User: My target is a bacterial DUF3168 domain-containing protein: MVNSIKQAIADKLVELYPLSTVYDENVPQNFKMPSFLISLINQDYEKRINQKYKSCVSFNIDYFSGQSTAKINLDCLNVQLDLFRAFDLIGSYRVLNKQAKITDKVLHFTFDINYSEMIPETGIVMKSQTTNTKL

My starting minibinder is: NLTPKEQKIEARTEFSVALFRLFDAALEDGELAPDDAIQRVRRRFWARFRAIDAAMEEERRRRR

Modelled complex:
Amino acid sequence: MVNSIKQAIADKLVELYPLSTVYDENVPQNFKMPSFLISLINQDYEKRINQKYKSCVSFNIDYFSGQSTAKINLDCLNVQLDLFRAFDLIGSYRVLNKQAKITDKVLHFTFDINYSEMIPETGIVMKSQTTNTKL
Amino acid sequence: NLTPKEQKIEARTEFSVALFRLFDAALEDGELAPDDAIQRVRRRFWARFRAIDAAMEEERRRRR
Repeated sequence: MVNSIKQAIADKLVELYPLSTVYDENVPQNFKMPSFLISLINQDYEKRINQKYKSCVSFNIDYFSGQSTAKINLDCLNVQLDLFRAFDLIGSYRVLNKQAKITDKVLHFTFDINYSEMIPETGIVMKSQTTNTKL
Repeated sequence: NLTPKEQKIEARTEFSVALFRLFDAALEDGELAPDDAIQRVRRRFWARFRAIDAAMEEERRRRR
């Protein structure tokens, strides 16, 4: 599930910025700019009612500008606005808690995605019904 | 004062800034960034990240 979300993030970035390179945690010596780096920050699980599990995953996207030093901060501000506007949905997942900052000429954009998983509980259904044998 | 999630964000920010400085300097010189410099930055980041994760996991196990 997390890998499919990461791929959806990468796909959205490529759609918005077809000339930028998108990296995951593996950073090569020939690192190119402009580029994005996608990383998982945190993942929380919470058991809910009826064998439903909720997961909250937090992602970070770093943007590395390819502009000259004098233009990096403006470029980062423009990308920040684009990401805030474009990142409402990633695939079928709603994006929450969008935050951004520009620190030392690197744009940092973080957000959360909530999703639910169901674990089937067929054994419980069988236990409650078979002893009554209304058949 | 920082939550584990905030600590992870801080670690990621530091890592990304270190990468930028390393690659920006290499591009200015028309060269590739040295692999050992990249690996030192990565090792520092992962050591911090794993320590935060270990502390979070130990806390959850103690509370359960």

Where does it sit?

Expert: The binder's first helix lies across the target's strands and adjoining loops, while its connecting loop and second helix reach target Gln29. All structures and outcomes here are computed predictions, unverified by experiment.

User: Call the best design so far the template. In helix 1, binder Thr13 touches target Lys101, Thr103 and His108. Would Thr13→Leu strengthen the grip?

Expert: No, the predicted grip weakens. Leucine keeps only the His108 contact, suggesting that this polar patch suits the smaller, hydroxyl-bearing threonine.

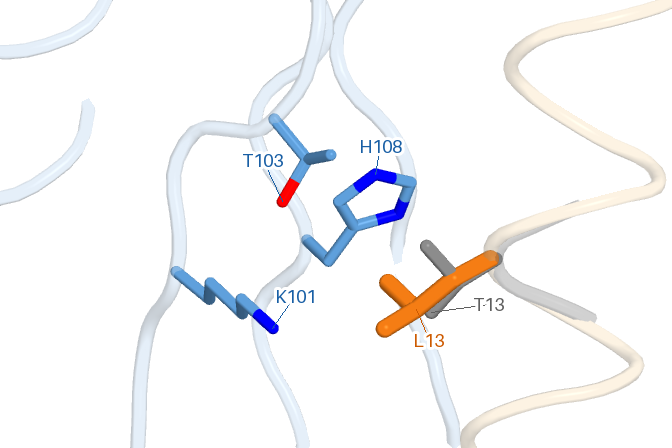
Thr13→Leu beside target Lys101, Thr103 and His108, with the old side chain gray, the new one orange and target residues blue. Dashes in these pictures mark polar contacts in a single prediction; the description keeps to bonds found in a majority of the models.

User: A turn along, Val17 rests against target Thr103 and Asp104. Should I expect Val17→Asn to boost binding?

Expert: Yes, a boost is predicted, and Asn17 joins the template. It hydrogen-bonds to target Thr103, Asp104 and His108, while binder Thr13 gains a hydrogen bond to target Lys101. The amide probably satisfies polar groups that valine can only cover.

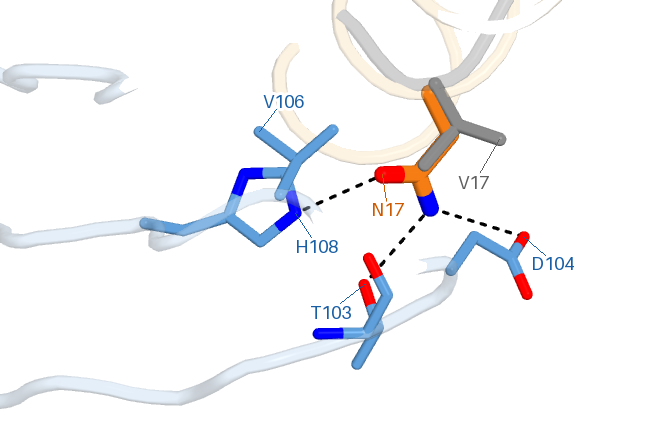
Val17→Asn with target Thr103, Asp104 and His108.

User: I only have budget for improvements. Does Asn17→Gln, lengthening that hydrogen-bonding side chain, qualify?

Expert: It doesn't; predicted binding falls sharply. Glutamine still bonds to target Asp104, but not to Thr103 or His108. Its extra methylene probably carries the amide out of position.

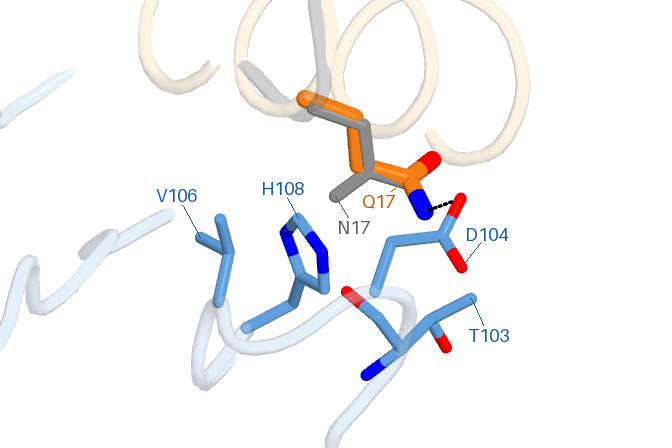
Asn17→Gln with target Thr103, Asp104 and His108.

User: Lys8, in helix 1, lies against target Ile41 and hydrogen-bonds to its backbone and to Asn42. Would Lys8→Leu tighten the grip?

Expert: No, the modelled grip loosens. Leucine still touches Ile41, but its side chain cannot form hydrogen bonds, which may explain the decline.

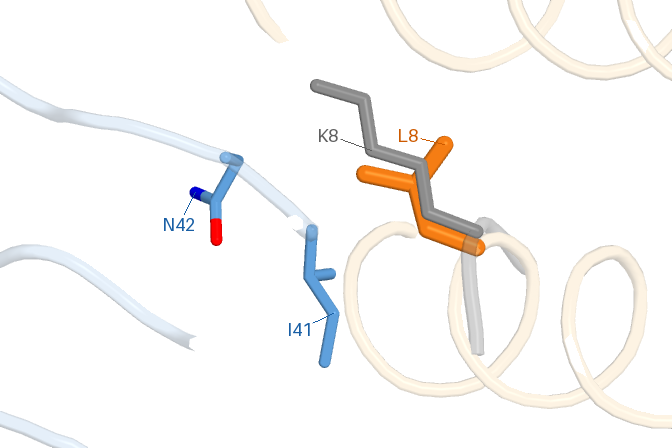
Lys8→Leu with target Ile41 and Asn42.

User: Arg12, in helix 1, forms a salt bridge with target Glu25, hydrogen-bonds to Ser39 and touches Ile41 and Asn60. Binder Ile38, in helix 2, meets target Gln29. Should I expect a boost from Arg12→Gln with Ile38→Leu?

Expert: Yes, computed binding improves, and both edits enter the template. Gln12 trades the salt bridge for a hydrogen bond to target Asp62, keeping its other partners. Leu38 still meets Gln29, and binder Arg42 gains a hydrogen bond to target Val27's backbone. A shorter polar side chain may fit the strands better, but this step cannot separate the edits.

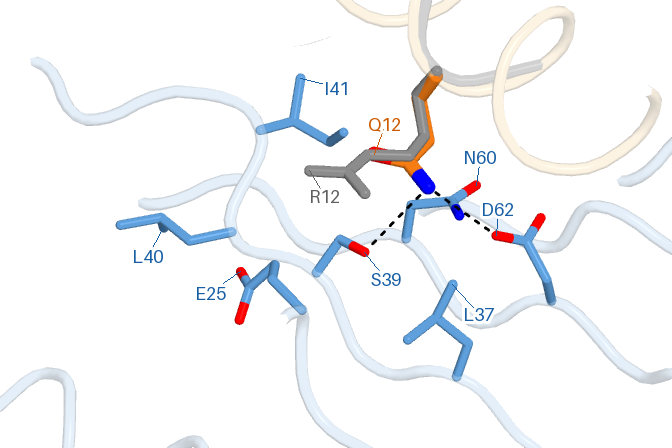
Arg12→Gln with target Glu25, Ser39, Ile41, Asn60 and Asp62.

User: Lys5, early in helix 1, hydrogen-bonds to target Ser58 and pairs with Asp112. Does Lys5→Arg make my budget?

Expert: It doesn't; predicted binding is about flat, so lysine stays. Arginine makes the same hydrogen bond and salt bridge, so either positive side chain seems to serve.

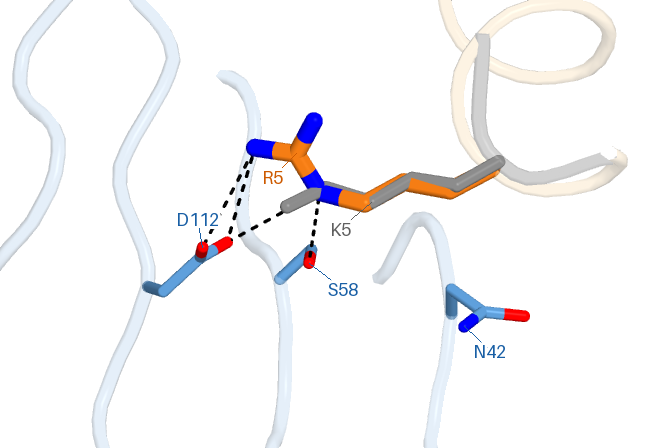
Lys5→Arg with target Ser58 and Asp112.

User: Later in helix 1, Phe20 nestles among target Met33, Phe64, Lys105 and Val106, and binder Phe23 against target Val27, Gln29 and Phe31. Would Phe20→Val with Phe23→Tyr strengthen the hold?

Expert: No, the predicted hold is far weaker. Val20 reaches only Phe64 and Val106. Tyr23 keeps Phe31 and hydrogen-bonds to target Pro28's backbone, but loses its other partners. Reduced hydrophobic packing is a plausible cause, at either position or both.

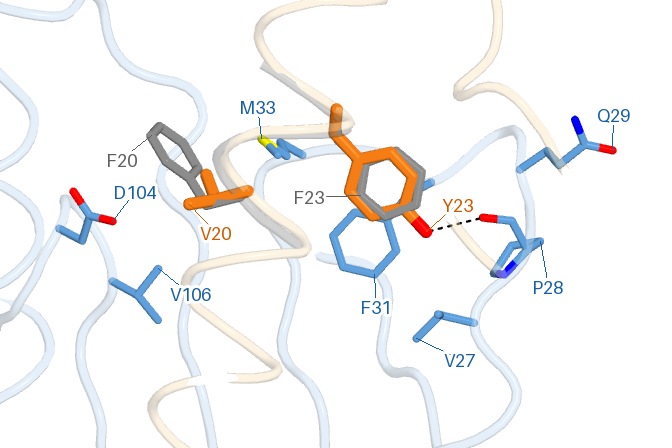
Phe20→Val and Phe23→Tyr with target Val27, Pro28, Phe31, Met33 and Val106.

User: Asn17 bonds to target Thr103, Asp104 and His108, while Pro34, in the binder's loop, grazes target Gln29. Should Asn17→Leu with Pro34→Arg boost binding?

Expert: No, expect a steep decline. The binder cannot be reliably placed, so there are no new contacts to interpret. Losing the amide or proline's rigidity could contribute.

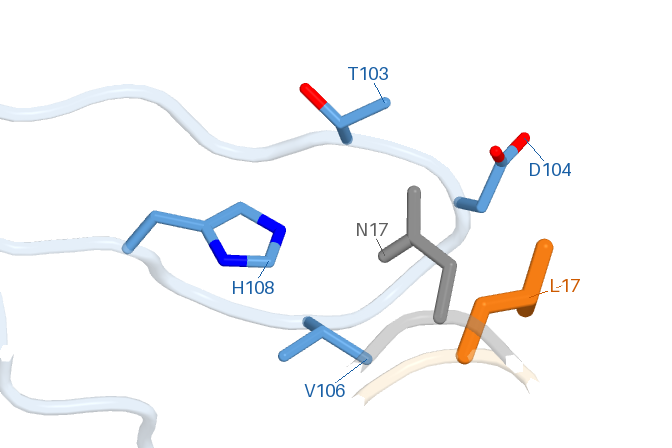
Asn17→Leu with target Thr103, Asp104 and His108.

User: In the current template, Lys8 touches target Ile41 and hydrogen-bonds to Asn42. Is Lys8→Ile worth funding?

Expert: It isn't; predicted binding drops heavily, and the binder's placement becomes uncertain. Isoleucine cannot make that bond, but neither can leucine, so the size of the drop is unexplained.

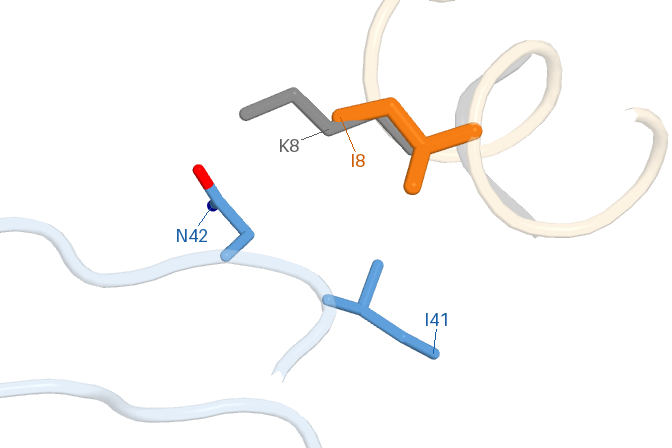
Lys8→Ile with target Ile41 and Asn42.

User: Phe23 contacts target Val27, Gln29 and Phe31, and Arg42, in binder helix 2, bonds to Val27's backbone. Would Phe23→Ala with Arg42→Leu improve the grip?

Expert: No, the computed grip weakens greatly. Ala23 touches target Phe31 and Met33, Leu42 finds no lasting partner, and binder Leu32, Ala33 and Asp35 lose contacts with target Gln29 and Asn30. Together, the edits seem to loosen the hold on this target loop.

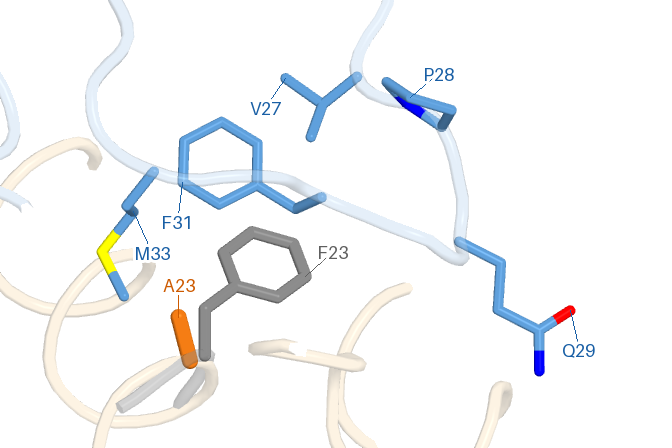
Phe23→Ala with target Val27, Gln29, Phe31 and Met33.

User: Asp24, in helix 1, skims target Met33, and Asp35, in binder helix 2, meets target Gln29. Should I expect a boost from Asp24→Tyr with Asp35→Tyr?

Expert: No, expect little change, so the template stands. Tyr24 hydrogen-bonds to target Thr69's backbone and touches Ile72, while Tyr35 stays against Gln29. The added contacts bring no clear net gain.

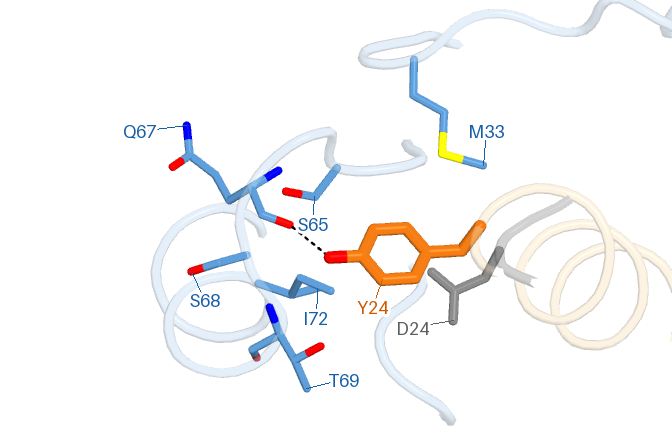
Asp24→Tyr with target Met33, Thr69 and Ile72.

User: Back to Lys8, against target Ile41 and bonded to Asn42. Does Lys8→Gln qualify for my budget?

Expert: It doesn't; modelled binding goes down. Glutamine only brushes those residues. With leucine and isoleucine also faring worse, lysine's long reach and charged tip together appear useful.

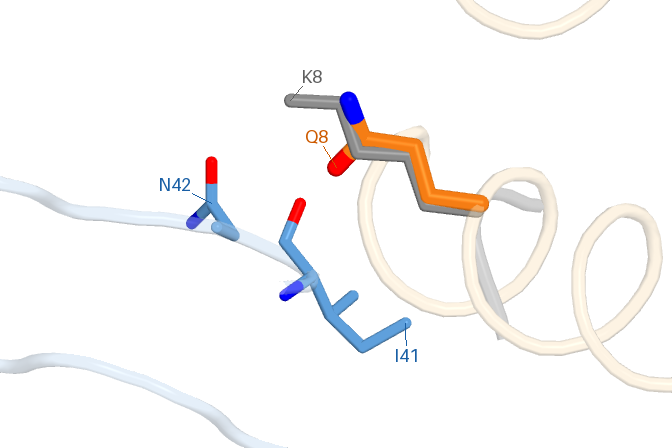
Lys8→Gln with target Ile41 and Asn42.

User: Pro34 lightly touches target Gln29, and binder Arg42 bonds to target Val27's backbone. Would Pro34→Asp with Arg42→Gln strengthen the grip?

Expert: No, predicted binding stays roughly level, and neither is kept. Asp34 has no stable partner, and Gln42 only grazes target Glu25 and Val27. Binder Asp35 replaces Ala33 in making a backbone hydrogen bond to Gln29, perhaps compensating.

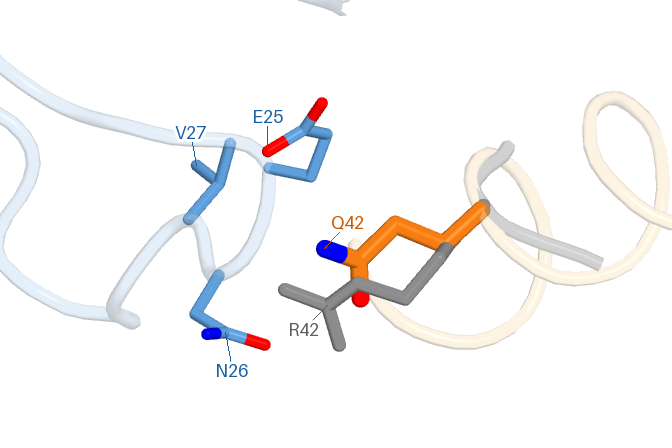
Arg42→Gln with target Glu25, Asn26 and Val27.

User: Phe15, in helix 1, just reaches target Leu37, while Val41, in binder helix 2, has no persistent target partner. Should Phe15→Tyr with Val41→Ile boost binding?

Expert: Yes, a boost is predicted, and both join the template. Tyr15 only brushes target Val27 and Leu37, and Ile41 still lacks a partner. The contacts don't explain the gain; better packing within the binder is one possibility.

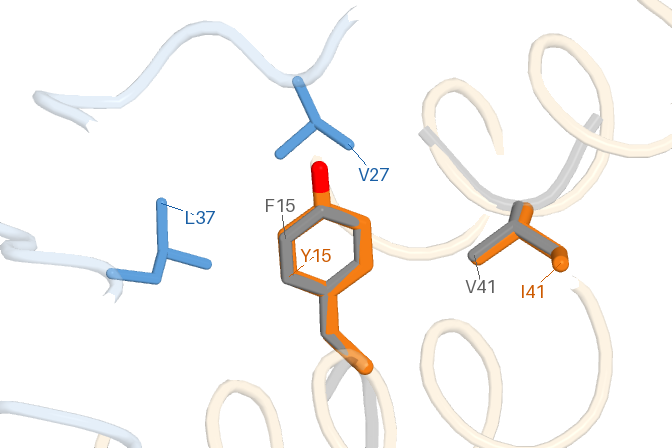
Phe15→Tyr and Val41→Ile with target Val27 and Leu37.

User: Ile9, in helix 1, touches target Thr110, and binder Asn17 bonds to target Thr103, Asp104 and His108. Does Ile9→Tyr with Asn17→Met merit the expense?

Expert: It doesn't; computed binding declines. Tyr9 adds contact with target Ile41, but Met17 merely rests against Asp104, which loses its salt bridge to binder Arg21. The polar losses probably outweigh the added packing, though neither edit is isolated.

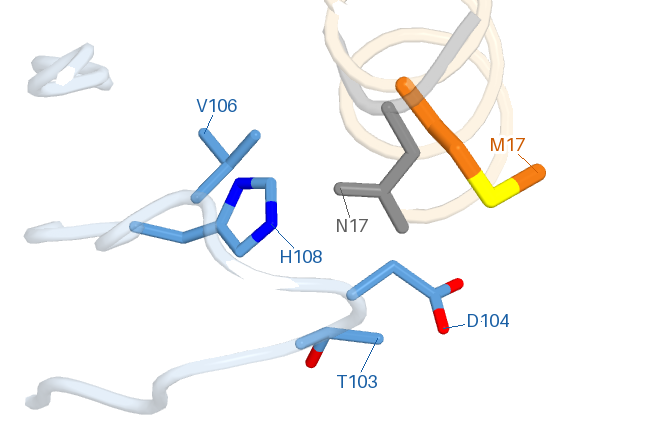
Asn17→Met with target Thr103, Asp104 and His108.

User: Thr13 bonds to target Lys101 and touches His108, beside binder Asn17's hydrogen-bond network. Would Thr13→Ser with Asn17→Phe tighten the hold?

Expert: No, the predicted hold is much weaker. Ser13 touches only His108, Phe17 only target Asp104, and binder Arg21 again loses its salt bridge. The pair probably dismantles the polar network.

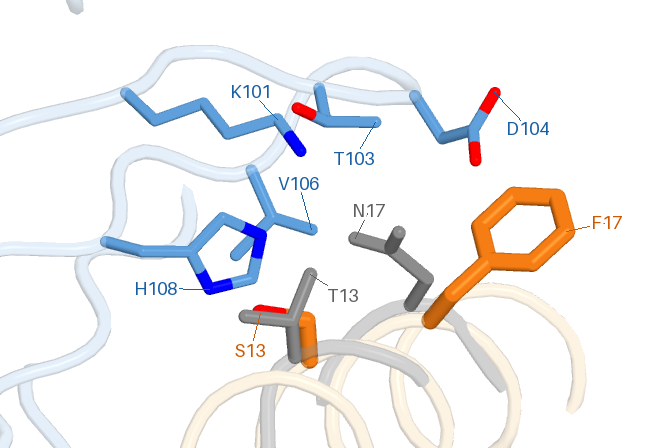
Asn17→Phe and Thr13→Ser with target Lys101, Thr103, Asp104 and His108.

User: Which design comes out best?

Expert: The template carrying Arg12→Gln, Phe15→Tyr, Val17→Asn, Ile38→Leu and Val41→Ile: NLTPKEQKIEAQTEYSNALFRLFDAALEDGELAPDDALQRIRRRFWARFRAIDAAMEEERRRRR

It is predicted to bind far better than the start, with a confidently modelled interface.

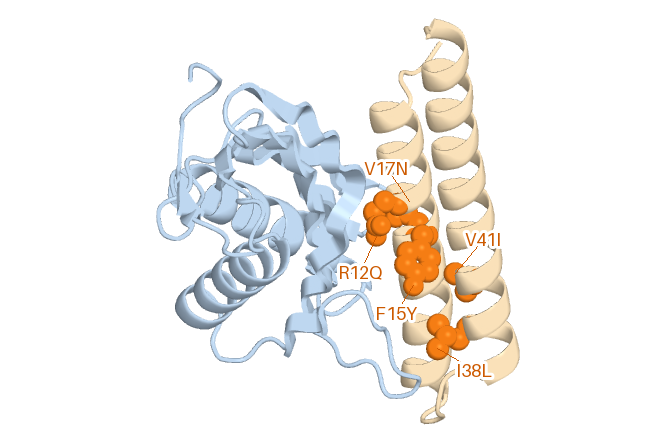
The final complex, with the target pale blue, the binder pale orange and side chains differing from the start as orange spheres.

User: What does this target want from a binder?

Expert: The predictions favor a first helix with precisely sized polar side chains. Asn17 is the clearest case, facing target Thr103, Asp104 and His108. Binder Thr13 bonds to target Lys101, and binder Gln12 and Ser16 to target Asp62. Positive charge suits the flanks: lysine or arginine at position 5 for target Asp112, Lys8 for target Asn42, and Arg21 for target Asp104. Binder Phe20 and Phe23 supply aromatic packing around target Phe31, Met33 and Phe64.

The predictions disfavor longer side chains at position 17, leucine at 13, and replacing Lys8 with leucine, isoleucine or glutamine. Shrinking Phe20 or Phe23 also looks costly, although that evidence comes only from paired edits.